The target is an ATP-binding protein from Eubacteriales, or possibly one domain of it.

Target sequence: MTLNKFSVTADLDYSPESIDSFINICEGLISCITNDSSAKYFLKTAVDELSVNSIQHGYLKKSGKIRVCIERREDKIYLEIADHGIGIDPSAVNINREAQTEEDLQPNGWAMAILNRISNGVSIRSNHPRGAIVSLSINLPFNH

Starting minibinder sequence: MDEEEKELLKEIEEALDKVDTSNFSEEDKRAVKEVKEKLEKGNIKKSDYILFYVVAKIIIKENPGGEDAEKVEKAIYKYFRYVYKQQ

A model of the two together, with the target as the first chain:
């Protein structure tokens, strides 16, 4: 039996050690809210990719804070990651399932497209006073 | 599944079979084994795409710049390009 209602919000300072430790903790939390192996792979990958994205692109590989929210409400799991970096132009992110070119074969371009395709969709919006908020959700049972 | 999709999946399977995974962690070996099993059975679901992506990342991490690792990565992304066009 897993938790049908759960919410955690965590703030962390950017560092390789804090990010890795947080992702491991999130894996444990994810296991508390679902036993679906595909959902667990997806959510772990999403936390990892979105957190790294904030560091690499939001903060240009420099120090910064990220906020991670993981929430389950009934049969939906929500994930949100927010930063205070330089922000993201949503039109420049290749999350559109229909926009496929040879350039889309680059390794670091596929994570967002996959996350968008197999979730309820990836939402990217501005954070205040600056930065980006990236969010998504999945339904349980997850498509496996 | 059409014949092109079958050929792309076979390309992934063949490339993956050439990678030495003996030094991978048990978790990473399990991920690779799961992909191989799904490829053998042929019942690939959309939710399996994340597992293929994860395996590509694992293999590149363990064999940076390796020819066999790059072949697996390219085969997986080529499959993604194909299936994304079908939708």
């Amino acid at each position: 039996m897993t938790l049908n209602k759960f919410s955690v919000t965590a703030d962390l300072d950017y560092s390789p050690e804090s990010i890795d430790s947080f992702i491991n903790i999130c894996e444990g939390l994810i296991s508390c809210i679902t036993n679906d192996s595909s959902a667990k792979y997806f959510l772990k990958t999403a936390v990892d990719e979105l957190s790294v994205n904030s560091i690499q692109h939001g903060y240009l590989k420099k120090s910064g804070k990220i906020r991670v929210c993981i929430e389950r409400r009934e049969d939906k799991i929500y994930l949100e990651i927010a930063d205070h970096g330089i922000g993201i132009d949503p039109s420049a992110v290749n999350i559109n399932r229909e926009a496929q070119t040879e350039e889309d074969l680059q390794p670091n371009g596929w994570a967002m497209a996959i996350l968008n395709r197999i979730s309820n969709g990836v939402s990217i919006r501005s954070n205040h006073p600056r930065g980006a908020i990236v969010s998504l959700s999945i339904n349980l049972p997850f498509n496996h | 599944m059409d014949e092109e999709e079958k050929e792309l999946l076979k390309e992934i399977e063949e490339a993956l079979d050439k990678v030495d995974t003996s030094n991978f962690s048990e978790e990473d070996k399990r991920a690779v084994k799961e992909v191989k099993e799904k490829l053998e059975k042929g019942n690939i679901k959309k939710s399996d795409y994340i597992l293929f992506y994860v395996v590509a990342k694992i293999i590149i991490k363990e064999n940076p710049g390796g020819e066999d690792a790059e072949k697996v990565e390219k085969a997986i992304y080529k499959y993604f390009r194909y299936v994304y066009k079908q939708q």

All structures and binding outcomes here are computed rather than measured.

## Design 1

What does Y53Q do in the binder's third helix?

It ranks lower than the starting design, which remains the working design. Tyr53 lies against the target's Thr45, Trp110, Ala111 and Ile114 and hydrogen-bonds to Glu49. With glutamine, no reliable complex emerges, suggesting that this largely nonpolar patch needs the ring.

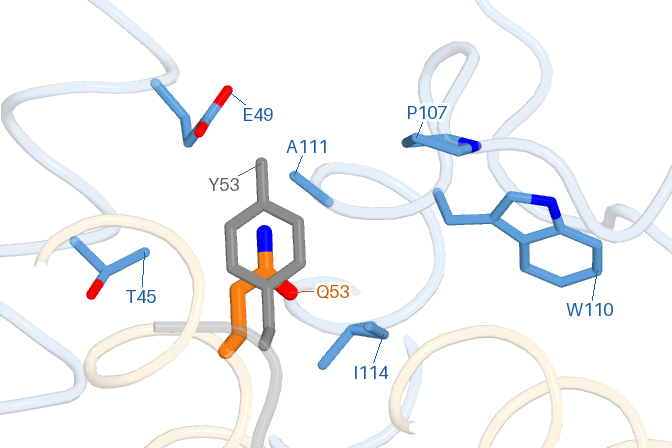
Y53Q is shown with the old side chain in gray, the new in orange, and target residues including Glu49 and Trp110 in blue. The close-ups each come from a single predicted structure, whose polar contacts are dashed; the discussion ignores those that don't recur across predictions.

## Design 2

How does S47N/K57P fare in the same helix?

The pair is predicted to bind worse and is dropped. Ser47 touches the target's Phe142 and Asn143, and Lys57 forms a salt bridge with its Glu49. Proline removes that charge and may distort the helix, but the new placement is too uncertain to tell.

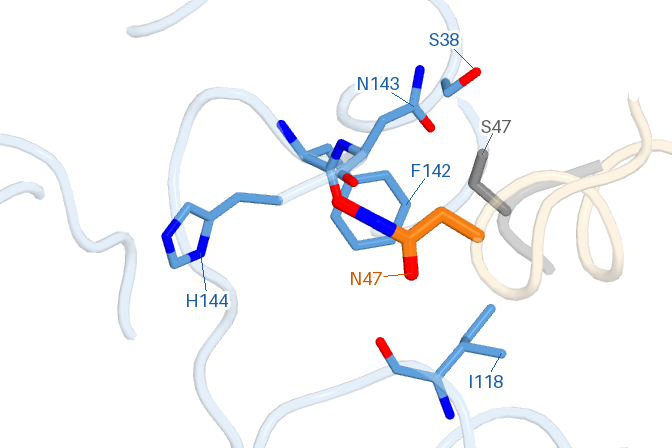
S47N is shown with the target's Phe142, Asn143 and His144.

## Design 3

What follows from K45P/I50K/Y77F/R81K, spanning a loop and the last two helices?

The predicted effect is negative, and the working design stands. Originally, Lys45 meets the target's His144, Tyr77 and Arg81 its Trp110, and Ile50 its Tyr41, Phe42 and Ile114. No dependable arrangement is found afterward. Putting charged lysine among those hydrophobic residues is one plausible cause.

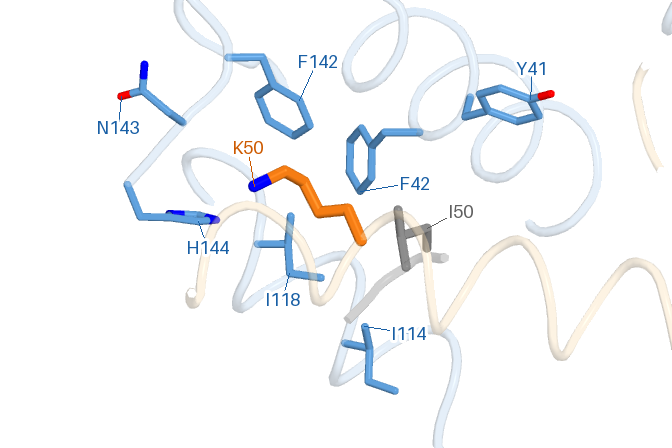
I50K is shown with the target's Tyr41, Phe42 and Ile114.

## Design 4

What about V54Q/Y84F, in the third and fourth helices?

This design ranks far higher and becomes the working design. Val54 only grazes the target's Thr45, whereas the longer, polar Gln54 hydrogen-bonds to it. Phe84 loses tyrosine's hydrogen bonds to the target backbone but still rests against Trp110, Ala113, Ile114 and Arg117, and its own backbone bonds to Arg117. Either change could account for the gain.

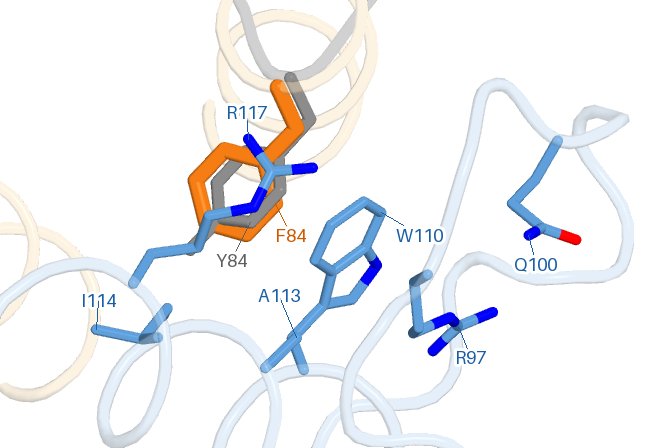
Y84F is shown with the target's Trp110, Ala113, Ile114 and Arg117.

## Design 5

How does E27Q/E34P/K46R/F84W compare?

It is predicted to bind much worse, with no trustworthy placement, and is discarded. In the second helix, the binder loses the charge that pairs Glu27 with the target's Lys44 and gains a potentially disruptive proline near its Tyr41. Arginine replaces Lys46 beside the target's His144, and tryptophan may crowd Phe84's site. These effects cannot be separated.

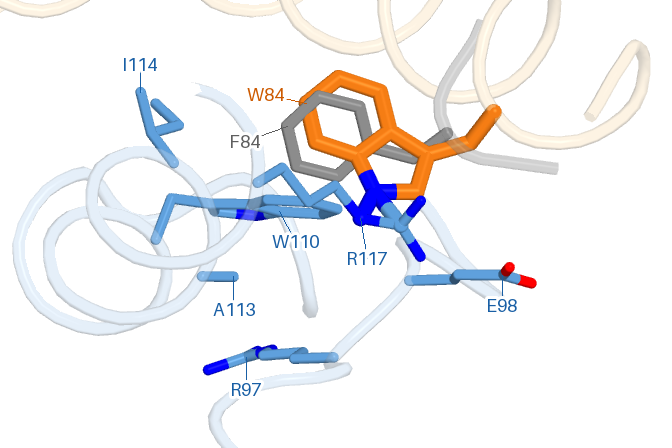
F84W is shown with the target's Trp110, Ile114 and Arg117.

## Design 6

What does D48P do, early in the third helix?

It ranks far worse and is not kept. The binder's Asp48 has no consistent target contact, so lost contacts cannot explain why the complex becomes uncertain. Proline may disturb the local backbone, or aspartate may help stabilize the helix's start.

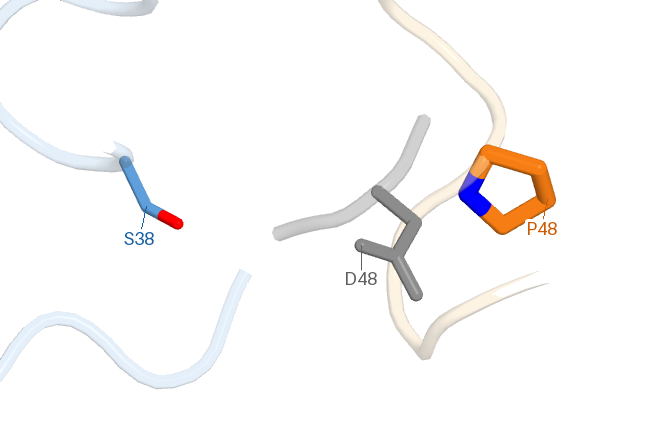
D48P is shown with the target's Ser38.

## Design 7

Does K45R, in the loop before that helix, make a difference?

The predicted effect is neutral, so Lys45 stays. Lysine brushes the target's Asn143 and His144, while arginine settles against His144. Either long, positive side chain seems acceptable here.

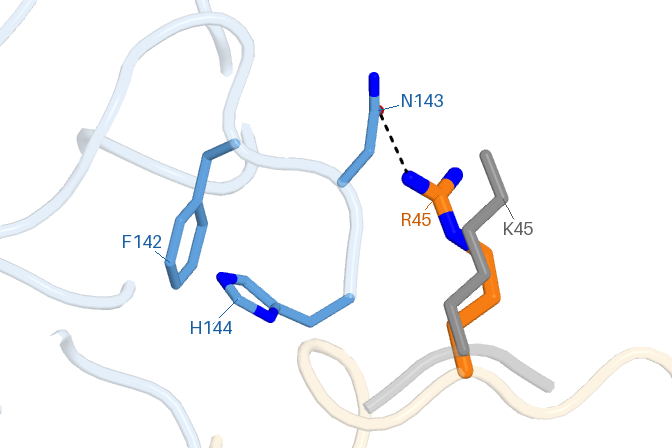
K45R is shown with the target's Phe142, Asn143 and His144.

## Design 8

Where does S47N/I50V/L51S/Y77H rank?

It ranks lower and is set aside. Residue 47 moves from the target's Phe142 and His144 to Ser38, and the smaller Val50 misses its Phe42. Ser51 trades leucine's nonpolar contact with the target's Tyr41 for a hydrogen bond. His77 adds bonds to the target's Trp110 and Leu105 backbone, but the new polar contacts apparently do not offset the lost packing.

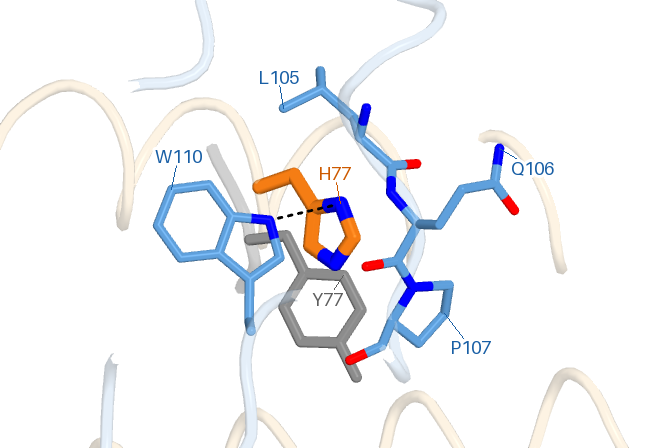
Y77H is shown with the target's Leu105, Gln106, Pro107 and Trp110.

## Design 9

What comes of E27D/K78L, in the second and fourth helices?

The pair is expected to reduce affinity and is dropped. The binder's Asp27, perhaps too short, loses glutamate's salt bridge with the target's Lys44. Leu78 loses lysine's faint contact with the target's Leu105, and neighboring Tyr77 leaves the target's Pro107.

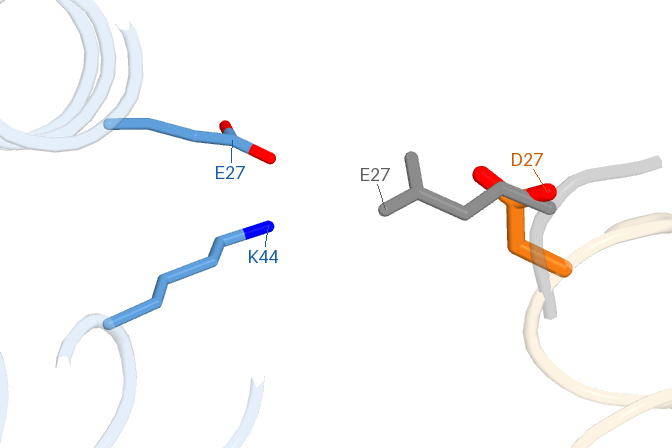
E27D is shown with the target's Glu27 and Lys44.

## Design 10

How does the binder respond to S47H/F80W?

It is predicted to bind far worse, and neither change is kept. Ser47 fits beside the target's Phe142 and His144, while Phe80, in the fourth helix, covers its Trp110 and Ile114. Both replacements are bulkier, so crowding is plausible, though no reliable structure confirms it.

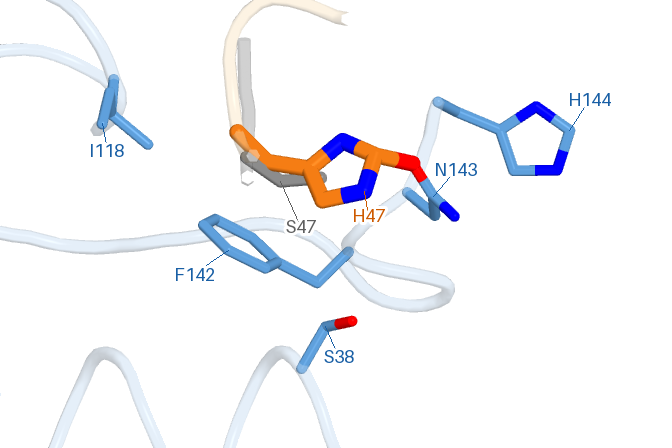
S47H is shown with the target's Phe142, Asn143 and His144.

## Design 11

What happens with K46E, at the start of the third helix?

It is expected to enhance affinity and joins the working design. Lys46 lies against the target's His144, whereas Glu46 forms a salt bridge with its Arg117. Phe84's backbone bond to that arginine disappears, but the complementary charge probably more than compensates.

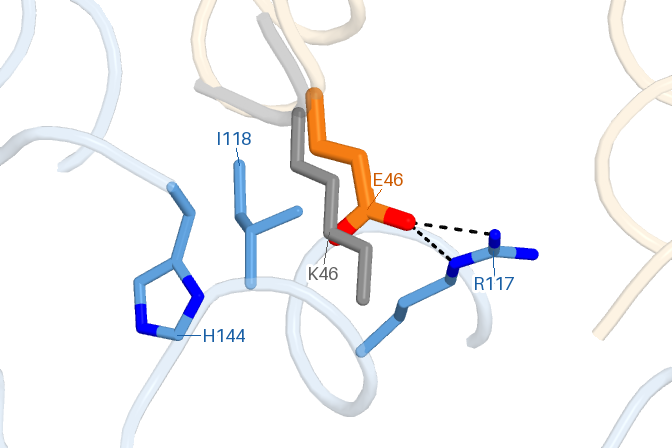
K46E is shown with the target's Arg117, Ile118 and His144.

## Design 12

What is the effect of K85W, late in the fourth helix?

The predicted effect is strongly negative, so Lys85 stays. Lysine touches the target's Ala99, while tryptophan reaches its Trp110 and Ile114. The binder shifts, Phe80 loses both of those residues, and the salt bridge to the target's Lys44 breaks. The new ring seems to compete for an occupied patch.

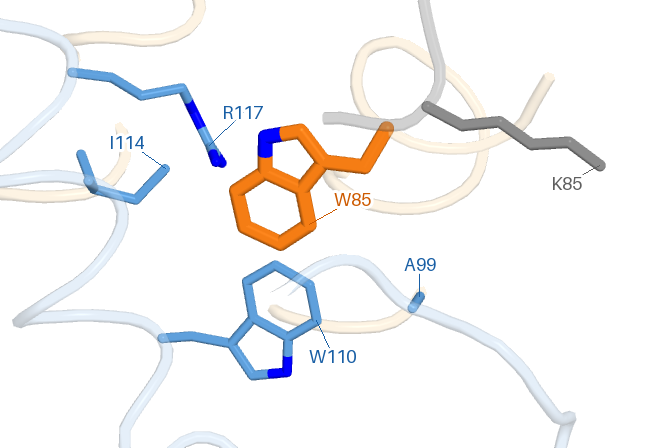
K85W is shown with the target's Ala99, Trp110 and Ile114.

## Design 13

How does I50F/Y77F fare?

It ranks worse and is not adopted. Phe50 reaches the target's Leu115 and Ile118 but gives up isoleucine's contact with Tyr41. Phe77 keeps the target's Pro107 and Trp110 and adds Leu105 and Gln106. These broader contacts do not explain the decline.

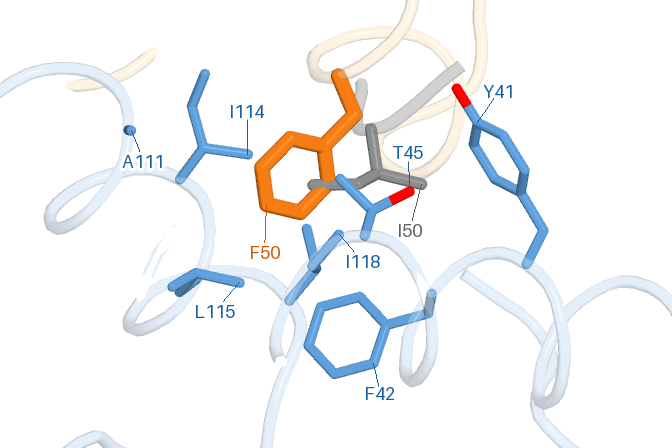
I50F is shown with the target's Tyr41, Phe42, Leu115 and Ile118.

## Design 14

What does Y77D/R81K do in the fourth helix?

It ranks about the same, leaving the working design unchanged. Asp77 swaps the ring's contacts with the target's Pro107 and Trp110 for a hydrogen bond to Trp110. Lys81 keeps Trp110 but trades arginine's other target contacts for Gln100. A ring at position 77 appears dispensable.

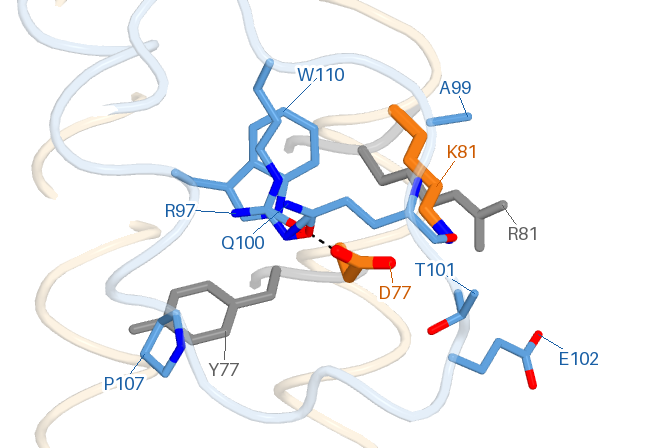
Y77D/R81K is shown with the target's Gln100, Pro107 and Trp110.

## Design 15

What about F84I/Q87G, near the binder's C-terminus?

The pair is predicted to bind worse and is discarded. Ile84 keeps the target's Trp110 and makes a backbone bond to Arg117, but loses the ring's contacts with Ala113 and Ile114. Gly87 lacks the side chain that hydrogen-bonded to Arg117. Thinner coverage of this target helix is the likely cost.

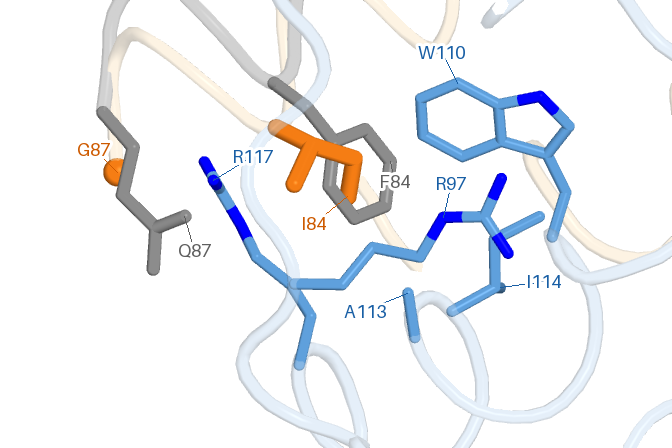
F84I/Q87G is shown with the target's Trp110, Ala113, Ile114 and Arg117.

## Design 16

How does I50P/E73K/Y77D/Q87N compare?

It ranks far better and becomes the working design. Compact, nonpolar Pro50 keeps the target's Tyr41, Phe42 and Ile114, exchanging Thr45 for Ile118. Lys73 lies along the target's Gln106 and Pro107, where glutamate made little contact. Asp77 replaces the ring with hydrogen bonds to the target's Trp110 and Gln106 backbone, while Asn87 still touches Arg117 without glutamine's bond. The binder's Tyr53 and Lys57 both leave the target's Glu49, and Tyr53 gains Pro107. No single change can take the credit.

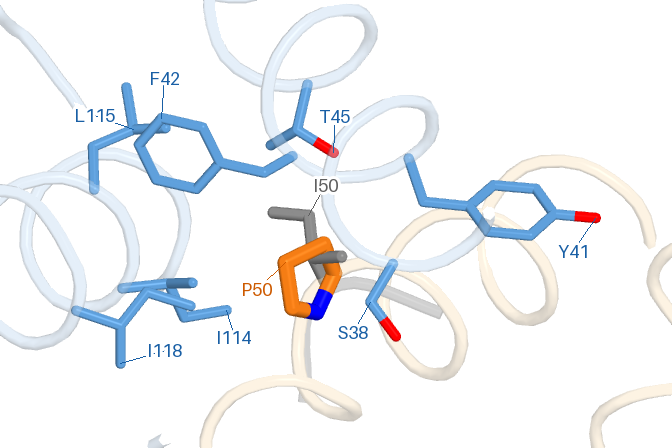
I50P is shown with the target's Tyr41, Phe42, Ile114 and Ile118.

## What the predictions favor

Design 16 is the best overall, carrying K46E/I50P/V54Q/E73K/Y77D/Y84F/Q87N. It ranks far above the start, with a confidently modelled interface.

Final sequence: MDEEEKELLKEIEEALDKVDTSNFSEEDKRAVKEVKEKLEKGNIKESDYPLFYQVAKIIIKENPGGEDAEKVKKAIDKYFRYVFKQN

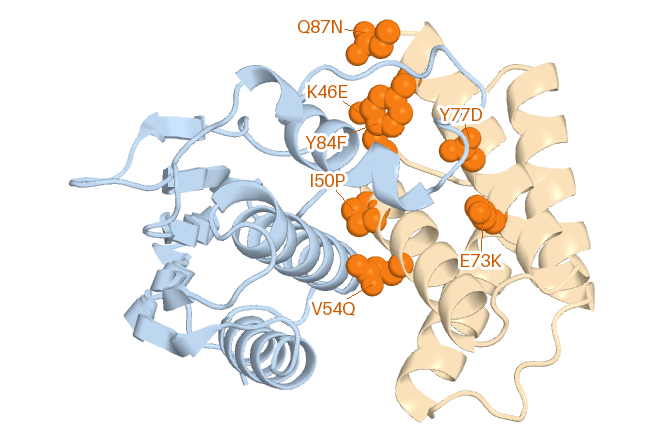
The final complex is shown with the target in pale blue, the binder in pale orange, and side chains that differ from the start as orange spheres.

The predictions favor aromatic rings at binder positions 53, 80 and 84, covering the target's helix around Trp110 and Ile114. They also favor a compact nonpolar residue at 50, against the target's Tyr41 and Phe42, with leucine at 51 and a small serine at 47 nearby.

Around this core, the best-supported polar choice is Glu46, facing the target's Arg117. Gln54, bonding to the target's Thr45 and Asp48, and Lys73 and Asp77, beside its Gln106, are favored only in combination with other changes.

The predictions argue against glutamine at binder position 53, proline at 48 and tryptophan at 85. More tentatively, they disfavor charge or extra bulk at 50, larger side chains at 47 and 80, and replacing Phe84 with isoleucine or tryptophan.